Q: The target is an acyl carrier protein from Cognatishimia, possibly one domain of it: MTDNTSSVATWPEDLEPEKLDQIIAIIAKEGMVDIESVTPGATLESLSIASVDVVSILMAVEEDLGIYVPIDNELAAAKNLSEFIAKIASQGDGESDAGSPAAI

The starting binder is a nanobody: EVQLQASGGGLVQAGGSLRLSCAASGSVRSIIYAAWYRQSPGKERELVAKSFREKTTYADSVKGRFTISNDAAKNTVDLQMNSLKPEDTAVYYCNAFILLDTPIPDPAEAVWGQGTQVTVSS

Here is the predicted structure of the unmutated complex.
Amino acid sequence: MTDNTSSVATWPEDLEPEKLDQIIAIIAKEGMVDIESVTPGATLESLSIASVDVVSILMAVEEDLGIYVPIDNELAAAKNLSEFIAKIASQGDGESDAGSPAAI
Amino acid sequence: EVQLQASGGGLVQAGGSLRLSCAASGSVRSIIYAAWYRQSPGKERELVAKSFREKTTYADSVKGRFTISNDAAKNTVDLQMNSLKPEDTAVYYCNAFILLDTPIPDPAEAVWGQGTQVTVSS
């Protein structure tokens, strides 16, 4: 389970719990892994989530939550799922929950 | 390691057509995701079209007029722009998430191309 250096990883504290749960569910669904294995210390590599599935996760996040997350190298290099979700949440700023014109 | 080169811009009269092409070169195994953006002077860069697998998405302002397409054999992503309007005048940029052809398992990199100018005259 502990593929990274830190002894204990935790989810981002600034993120709304409902939104966090939705993103966790999307990761499990699009990554085709058990939701129990989607933990803060897990990694995309440890869960065998391919780069294609990362794109699928981001597309589902945009569709379901209205958060457009551009794909960049910092996101692809997230150390664990806690950092991954934090980067997704930082894009969302909370403004586009409903029918956003940027939902392309 | 990898590069994107955008081309195909130019000057065209309103109602005309242009085809932009974005070519990936270097250690490219495949293009996972591709997008075209544009930026007019004094405005923020905006998404025009994006492509992932069989899904394509377009900005409302270009829907029905622009078509994004991938060519896996050539490692290119094209933007066919029809019924051009003066409002489409901008520098167009391509962006891609590319699976690299290297021995590292599942190596991928996000890359931006240089802009190509599209000018639509009335």
């Amino acid at each position: 389970m502990t593929d990274n250096t830190s002894s204990v990883a935790t989810w981002p504290e600034d993120l709304e719990p409902e939104k966090l749960d939705q993103i966790i569910a999307i990761i499990a669904k699009e990554g085709m892994v058990d939701i129990e294995s989607v933990t803060p210390g897990a990694t995309l590599e440890s869960l065998s989530i391919a780069s294609v599935d990362v794109v699928s996760i981001l597309m589902a996040v945009e569709e379901d939550l209205g958060i457009y997350v551009p794909i960049d190298n910092e996101l692809a290099a997230a150390k664990n799922l806690s950092e991954f979700i934090a980067k997704i949440a930082s894009q969302g700023d909370g403004e586009s929950d409903a029918g956003s014109p940027a939902a392309i | 390691e990898v590069q994107l080169q955008a081309s195909g811009g130019g000057l065209v009269q309103a109602g005309g057509s242009l085809r932009l092409s974005c070519a990936a070169s270097g250690s490219v195994r495949s293009i996972i995701y591709a997008a075209w953006y544009r930026q007019s002077p004094g405005k923020e860069r905006e998404l025009v079209a994006k492509s992932f697998r069989e899904k394509t998405t377009y900005a409302d302002s270009v829907k029905g007029r622009f078509t994004i397409s991938n060519d896996a054999a050539k490692n290119t992503v094209d933007l066919q722009m029809n019924s051009l309007k003066p409002e489409d005048t901008a520098v167009y940029y391509c962006n891609a998430f590319i699976l690299l052809d290297t021995p590292i398992p599942d190596p991928a990199e996000a890359v931006w191309g240089q802009g190509t100018q599209v000018t639509v005259s009335s």

Where do they meet?

A: The target offers a helical face bearing S51, V52, V55, S56, M59 and E62, beside loop residues including A50, Y68, I71 and D72. All three nanobody CDRs reach it. Numbering is sequential along each chain, with no antibody scheme. Every structure and binding outcome here is a computer prediction, not a measurement.

Q: What do the binder substitutions R53K and Y58S do? In CDR2, R53 hydrogen-bonds to target S56, while Y58 has no stable contact.

A: Predicted affinity is higher, and this design becomes the incumbent. K53 only grazes target V52 and S56, and S58 stays clear. The hydrogen bond appears dispensable, but the contacts don't explain the gain.

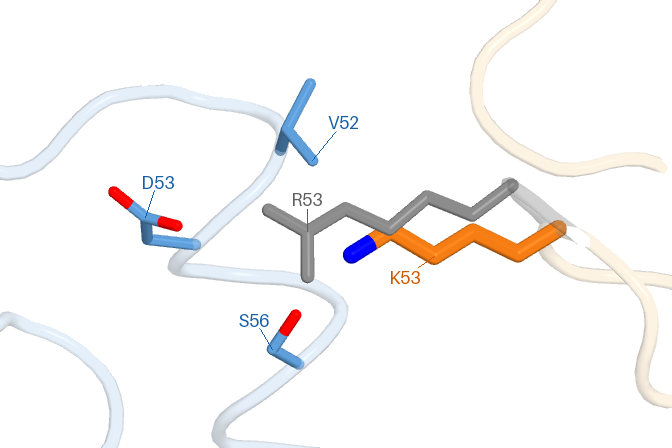
R53K near target V52, D53 and S56, with the old side chain gray, the new one orange and target residues blue. Dashes in these pictures mark polar contacts in a single prediction; the text goes by what most predictions agree on, which may be fewer bonds.

Q: And T56R with F97Y? T56 makes no lasting contact; F97, in CDR3, lies against target S51, V55, I71 and A76.

A: The pair is predicted to be beneficial and joins the incumbent. R56 stays off the target. Y97 keeps all but target A76, and binder D106 gains a backbone hydrogen bond to target S51. Tyrosine may suit this partly polar patch, though neither substitution is isolated.

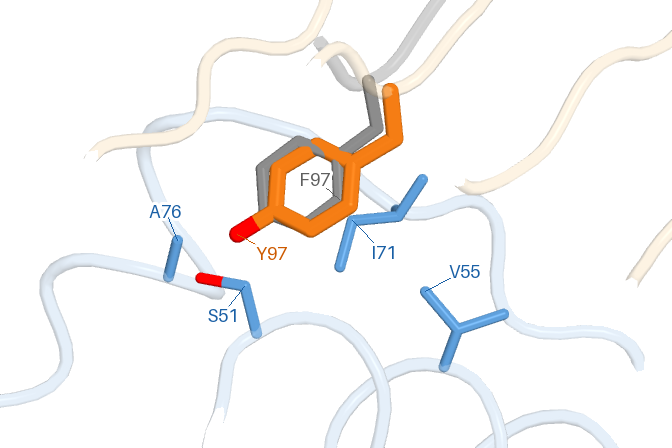
F97Y beside target S51, V55, I71 and A76.

Q: What about F52V and Y97W? F52 rests on target V52, V55, S56 and M59, and Y97 on target S51, V55 and I71.

A: Predicted affinity is far lower, and no reliable binding arrangement emerges. Shrinking one central side chain while enlarging another could spoil the fit.

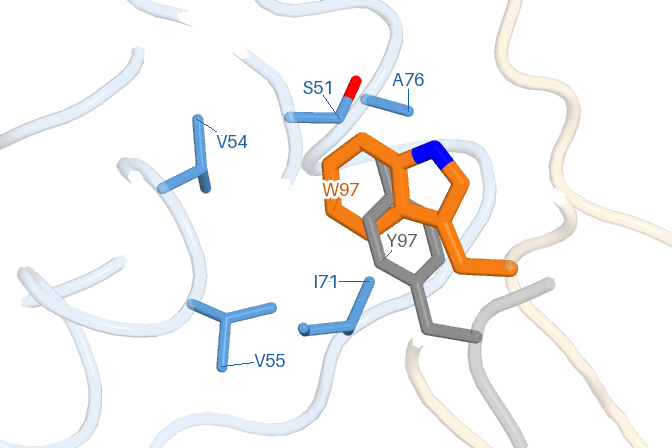
Y97W among target S51, V54, V55, I71 and A76.

Q: Suppose Y97V removes the ring from that patch, while E109Y replaces a glutamate that brushes target N73?

A: This is predicted to be deleterious. Y109 packs against target N73, but V97 retains only target I71. Binder I32 loses target V55, and binder D106 its new backbone bond. Valine is probably too short to span the patch.

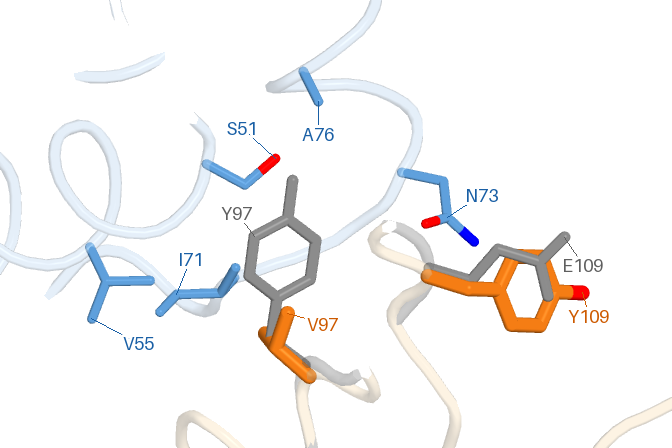
Y97V and E109Y with target S51, V55, I71 and N73.

Q: How about F52L and Y97R, replacing both rings that flank target V55?

A: Predicted affinity falls sharply, with no trustworthy placement of the binder. Leucine offers less surface, and arginine may put a charge against nonpolar side chains.

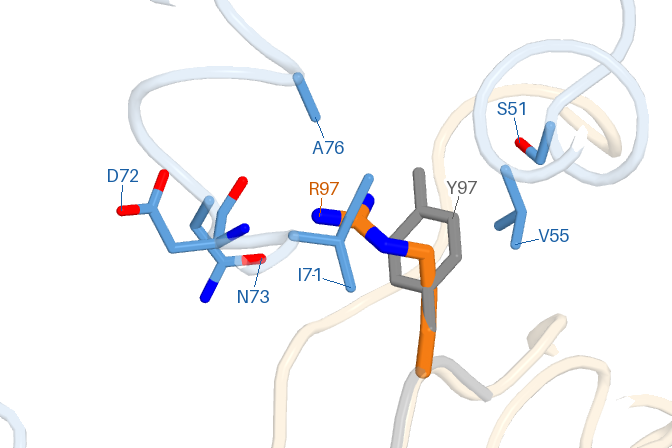
Y97R laid onto the earlier design's pose, near target S51, V55, I71 and D72.

Q: What happens with Y97S and A110T? Y97 covers its usual patch; A110 touches target D72, and its backbone hydrogen-bonds to target N73.

A: They are predicted to be strongly deleterious. The binder shifts, both new residues merely skim target I71, and binder I32, Y37 and D106 lose contacts. Serine likely leaves a gap, while branched threonine may crowd the target loop.

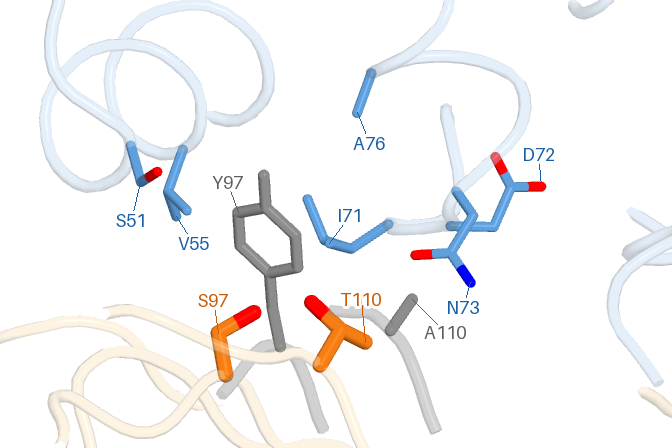
Y97S and A110T near target V55, I71, D72 and N73.

Q: And K53L with Y97D? K53 grazes target V52 and S56, while Y97 covers target S51, V55 and I71.

A: Predicted affinity is much lower, and the binder finds no convincing position. Burying aspartate against valine and isoleucine would plausibly be costly.

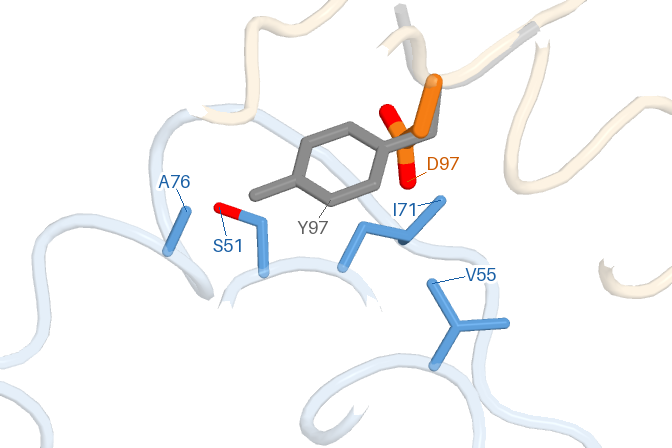
Y97D laid onto the earlier design's pose, beside target S51, V55, I71 and A76.

Q: What of F52W and D106S? F52 covers the helix; D106 packs against target A50 and S51, hydrogen-bonding to that serine's backbone and side chain.

A: The design is predicted to be strongly deleterious. W52 loses target V52, S106 makes no lasting contact, and binder I32 leaves target S51 and V55. Aspartate can accept hydrogen bonds at a helix's start, an anchor serine probably cannot reproduce here.

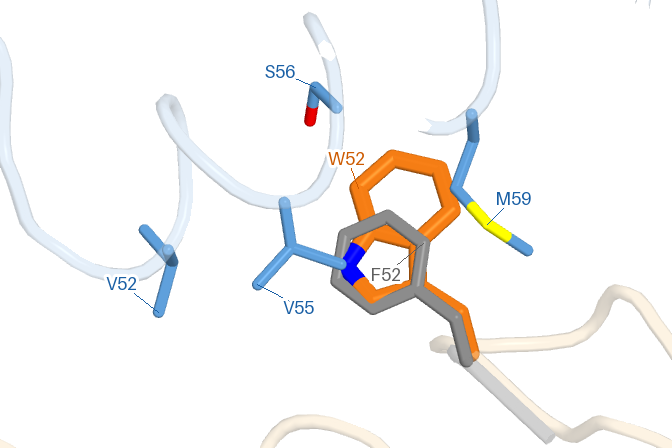
F52W over target V52, V55, S56 and M59.

Q: How do I104E and E109S fare? Binder I104 has no stable contact, and E109 brushes target N73.

A: Predicted affinity rises, so both enter the incumbent. E104 stays off the target, and S109 still only brushes it. Moving a negative charge away from the vicinity of target D72 might help, but the contacts show no cause.

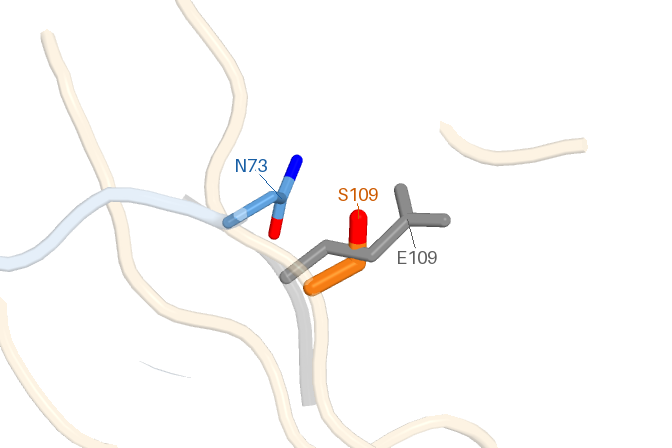
E109S beside target N73.

Q: What if K53N alters the light touch on target V52 and S56, and D106P replaces the hydrogen-bonding partner of target S51?

A: Predicted affinity drops steeply. N53 loses contact, and P106 hardly reaches target S51. Proline has neither a carboxylate nor a backbone NH, so the missing hydrogen bonds are a likely cause.

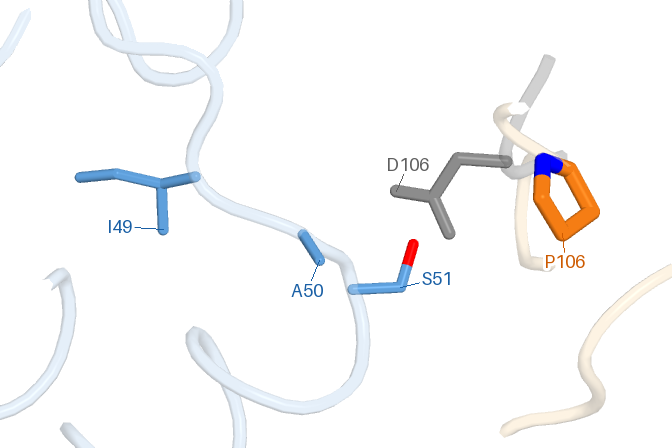
D106P near target I49, A50 and S51.

Q: And I32M with Y97W? I32, in CDR1, sits on target S51, V52 and V55, sharing S51 and V55 with binder Y97.

A: Together they are predicted to be strongly deleterious. M32 loses target V55, although W97 adds target A76 and binder A110 gains target I71. More contact need not mean better fit: tryptophan may be too bulky, or methionine poorly shaped.

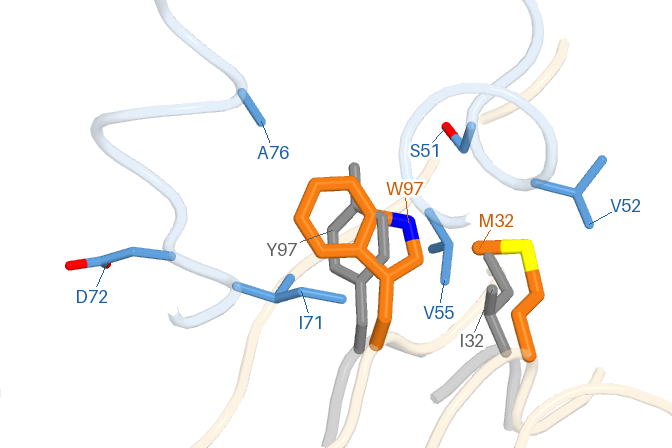
Y97W and I32M with target S51, V52, V55, I71 and A76.

Q: What about A108V and A110S? A108 skims target S51 and N73; A110 meets target D72 and N73.

A: Predicted affinity is far lower. V108 packs against target S51. S110 touches target I71 and D72 and hydrogen-bonds to the former's backbone, but loses the bond to target N73. This stretch may have room only for alanines.

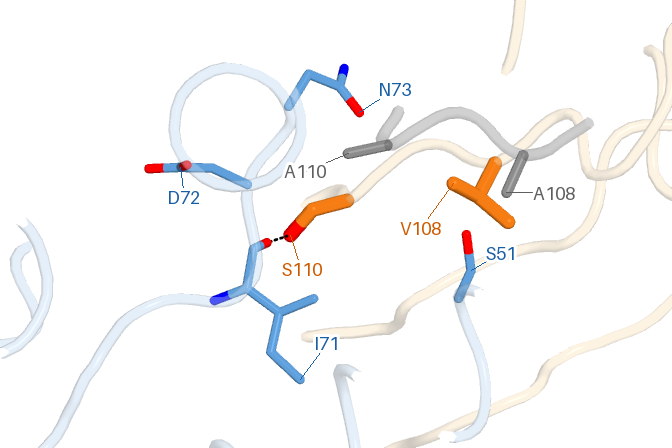
A110S and A108V near target S51, I71, D72 and N73.

Q: Consider Y33G and F52S. Y33 covers target V55, M59 and I71 and hydrogen-bonds to target Y68; F52 covers the neighboring helix surface.

A: These are predicted to be highly deleterious. The binder moves, and both new residues barely reach the target. Binder K55 gains target M59 and binder A110 gains target I71, apparently poor compensation for uncovering the hydrophobic center.

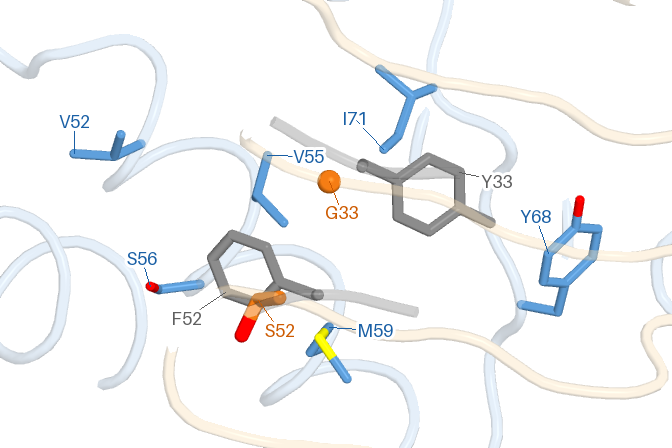
F52S and Y33G with target V52, V55, M59, Y68 and I71.

Q: And E54G with Y97F? E54 has no stable contact, and Y97 lies on target S51, V55 and I71.

A: Predicted affinity is lower. G54 stays clear and F97 keeps the same partners, but binder I32 loses target S51. The missing hydroxyl or a looser CDR2 could be responsible.

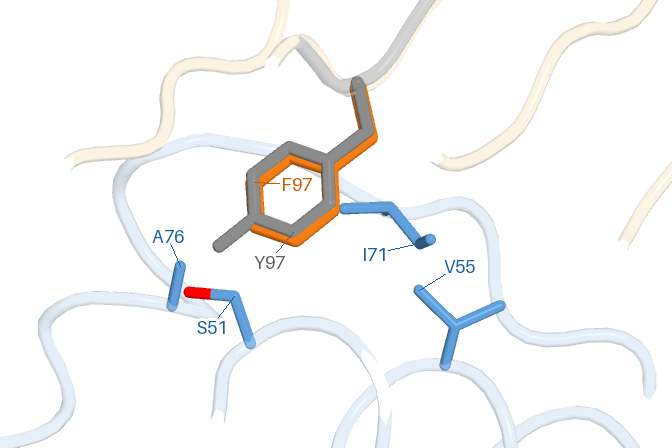
Y97F beside target S51, V55, I71 and A76.

Q: What do F52Q and K55R do? F52 spans target V52 to M59, while K55 just reaches target E63.

A: They are predicted to be strongly deleterious. Q52 hydrogen-bonds to target S56 and keeps target V55 and M59, which R55 also touches, but it loses target V52. A polar amide seems a poor replacement for a ring on this greasy surface.

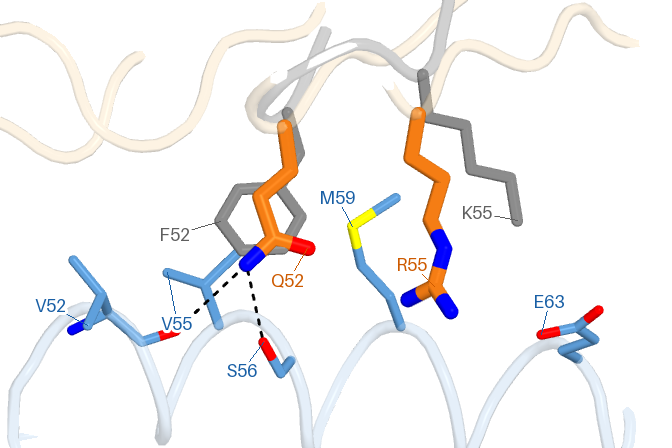
F52Q and K55R with target V52, V55, S56, M59 and E63.

Q: How about I32Y and S109I? I32 contacts target S51, V52 and V55; S109 brushes target N73.

A: Predicted affinity declines. I109 still only brushes the target, Y32 loses target V55, and binder D106 loses target A50. The ring may fit this corner less well than isoleucine.

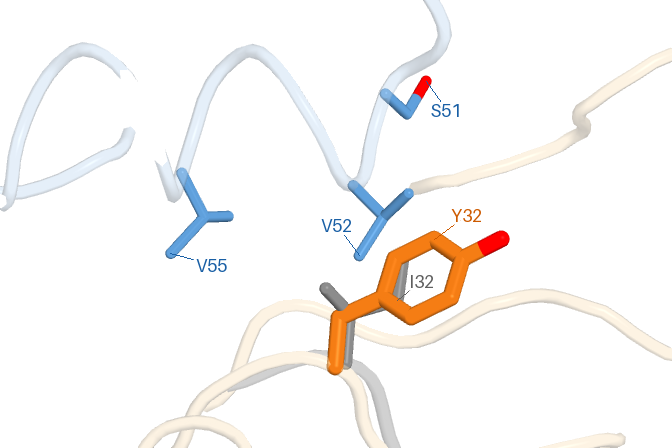
I32Y near target S51, V52 and V55.

Q: And I32L with Y97F, where both old residues touch target S51 and V55?

A: The combination is predicted to be deleterious. F97 keeps its partners and binder A110 gains target I71, but L32 misses target V55, as methionine and tyrosine do. Isoleucine's branching may matter, though the lost hydroxyl could also contribute.

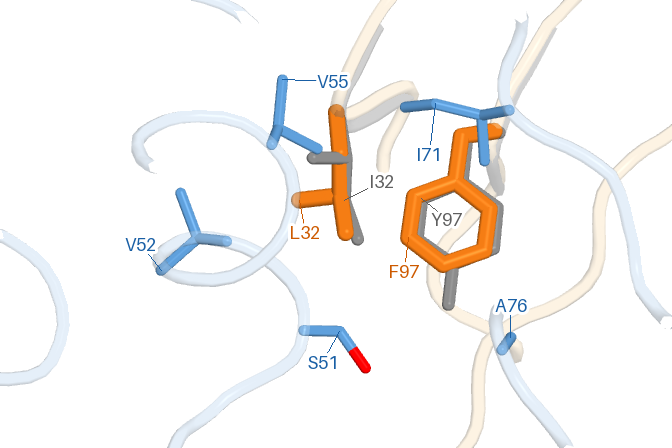
Y97F and I32L with target S51, V52, V55 and I71.

Q: What about Y33F and F52L? Both old residues cover target V55 and M59, and Y33 hydrogen-bonds to target Y68.

A: Predicted affinity is much lower. F33 loses that bond and target M59, L52 loses target V52 and S56, and binder I32 leaves target S51. Hydrophobicity alone seems insufficient without the right reach and polar tip.

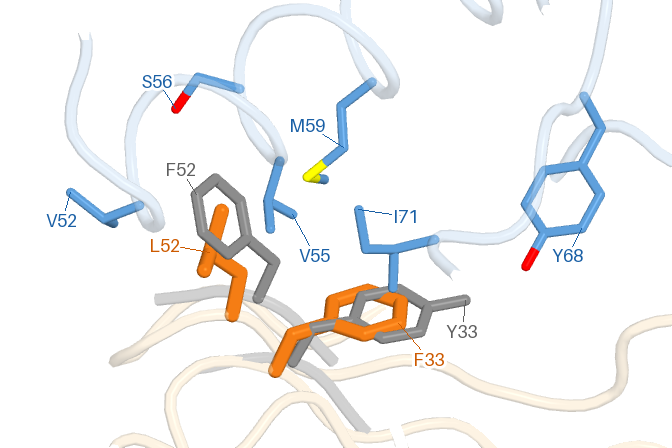
Y33F and F52L with target V52, V55, S56, M59 and Y68.

Q: And E104P with S109P? E104 has no lasting contact, and S109 brushes target N73.

A: They are predicted to be strongly deleterious, leaving no credible binding arrangement. Two prolines may distort the CDR3 loop that presents binder D106 and A110.

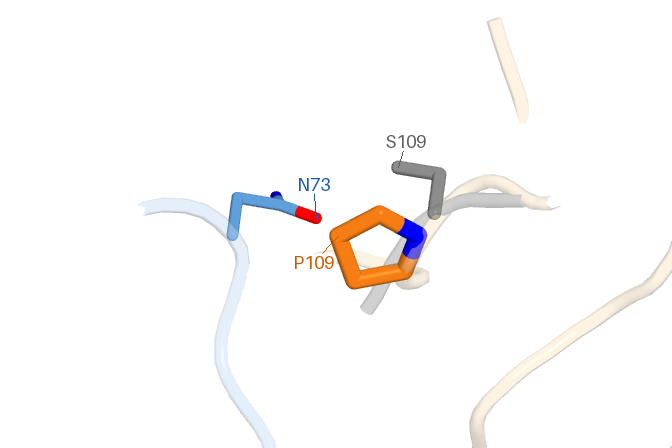
S109P laid onto the earlier design's pose, near target N73.

Q: Which design is best overall?

A: The incumbent, carrying R53K, T56R, Y58S, F97Y, I104E and E109S. Its predicted affinity is far higher than the starting nanobody's, though confidence in the interface is only moderate. Its sequence is: EVQLQASGGGLVQAGGSLRLSCAASGSVRSIIYAAWYRQSPGKERELVAKSFKEKRTSADSVKGRFTISNDAAKNTVDLQMNSLKPEDTAVYYCNAYILLDTPEPDPASAVWGQGTQVTVSS

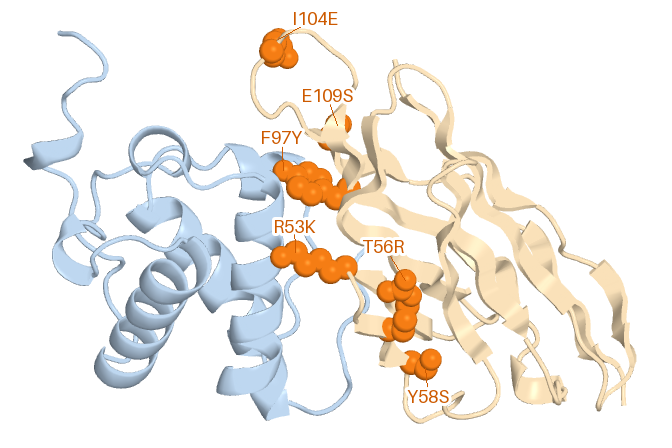
The final complex, with the target pale blue, the binder pale orange and side chains that differ from the start as orange spheres.

Q: What does this target want from a binder?

A: The predictions favor a closely fitted cover over target V52, V55, M59 and I71: branched isoleucine at binder position 32, phenylalanine at 52, and tyrosines at 33 and 97. Polar anchors surround it. Binder D106 hydrogen-bonds to target S51, binder Y33 and Y37 to target Y68, and the backbone of small binder A110 to target N73, while binder K50 forms a salt bridge with target E62.

The predicted gains come with keeping this core largely intact and varying its margins. Since substitutions come in pairs, individual effects remain inferences, but the predictions disfavor small, charged or oversized replacements for the central rings, loss of D106, extra bulk at binder 108 and 110, and added prolines in CDR3.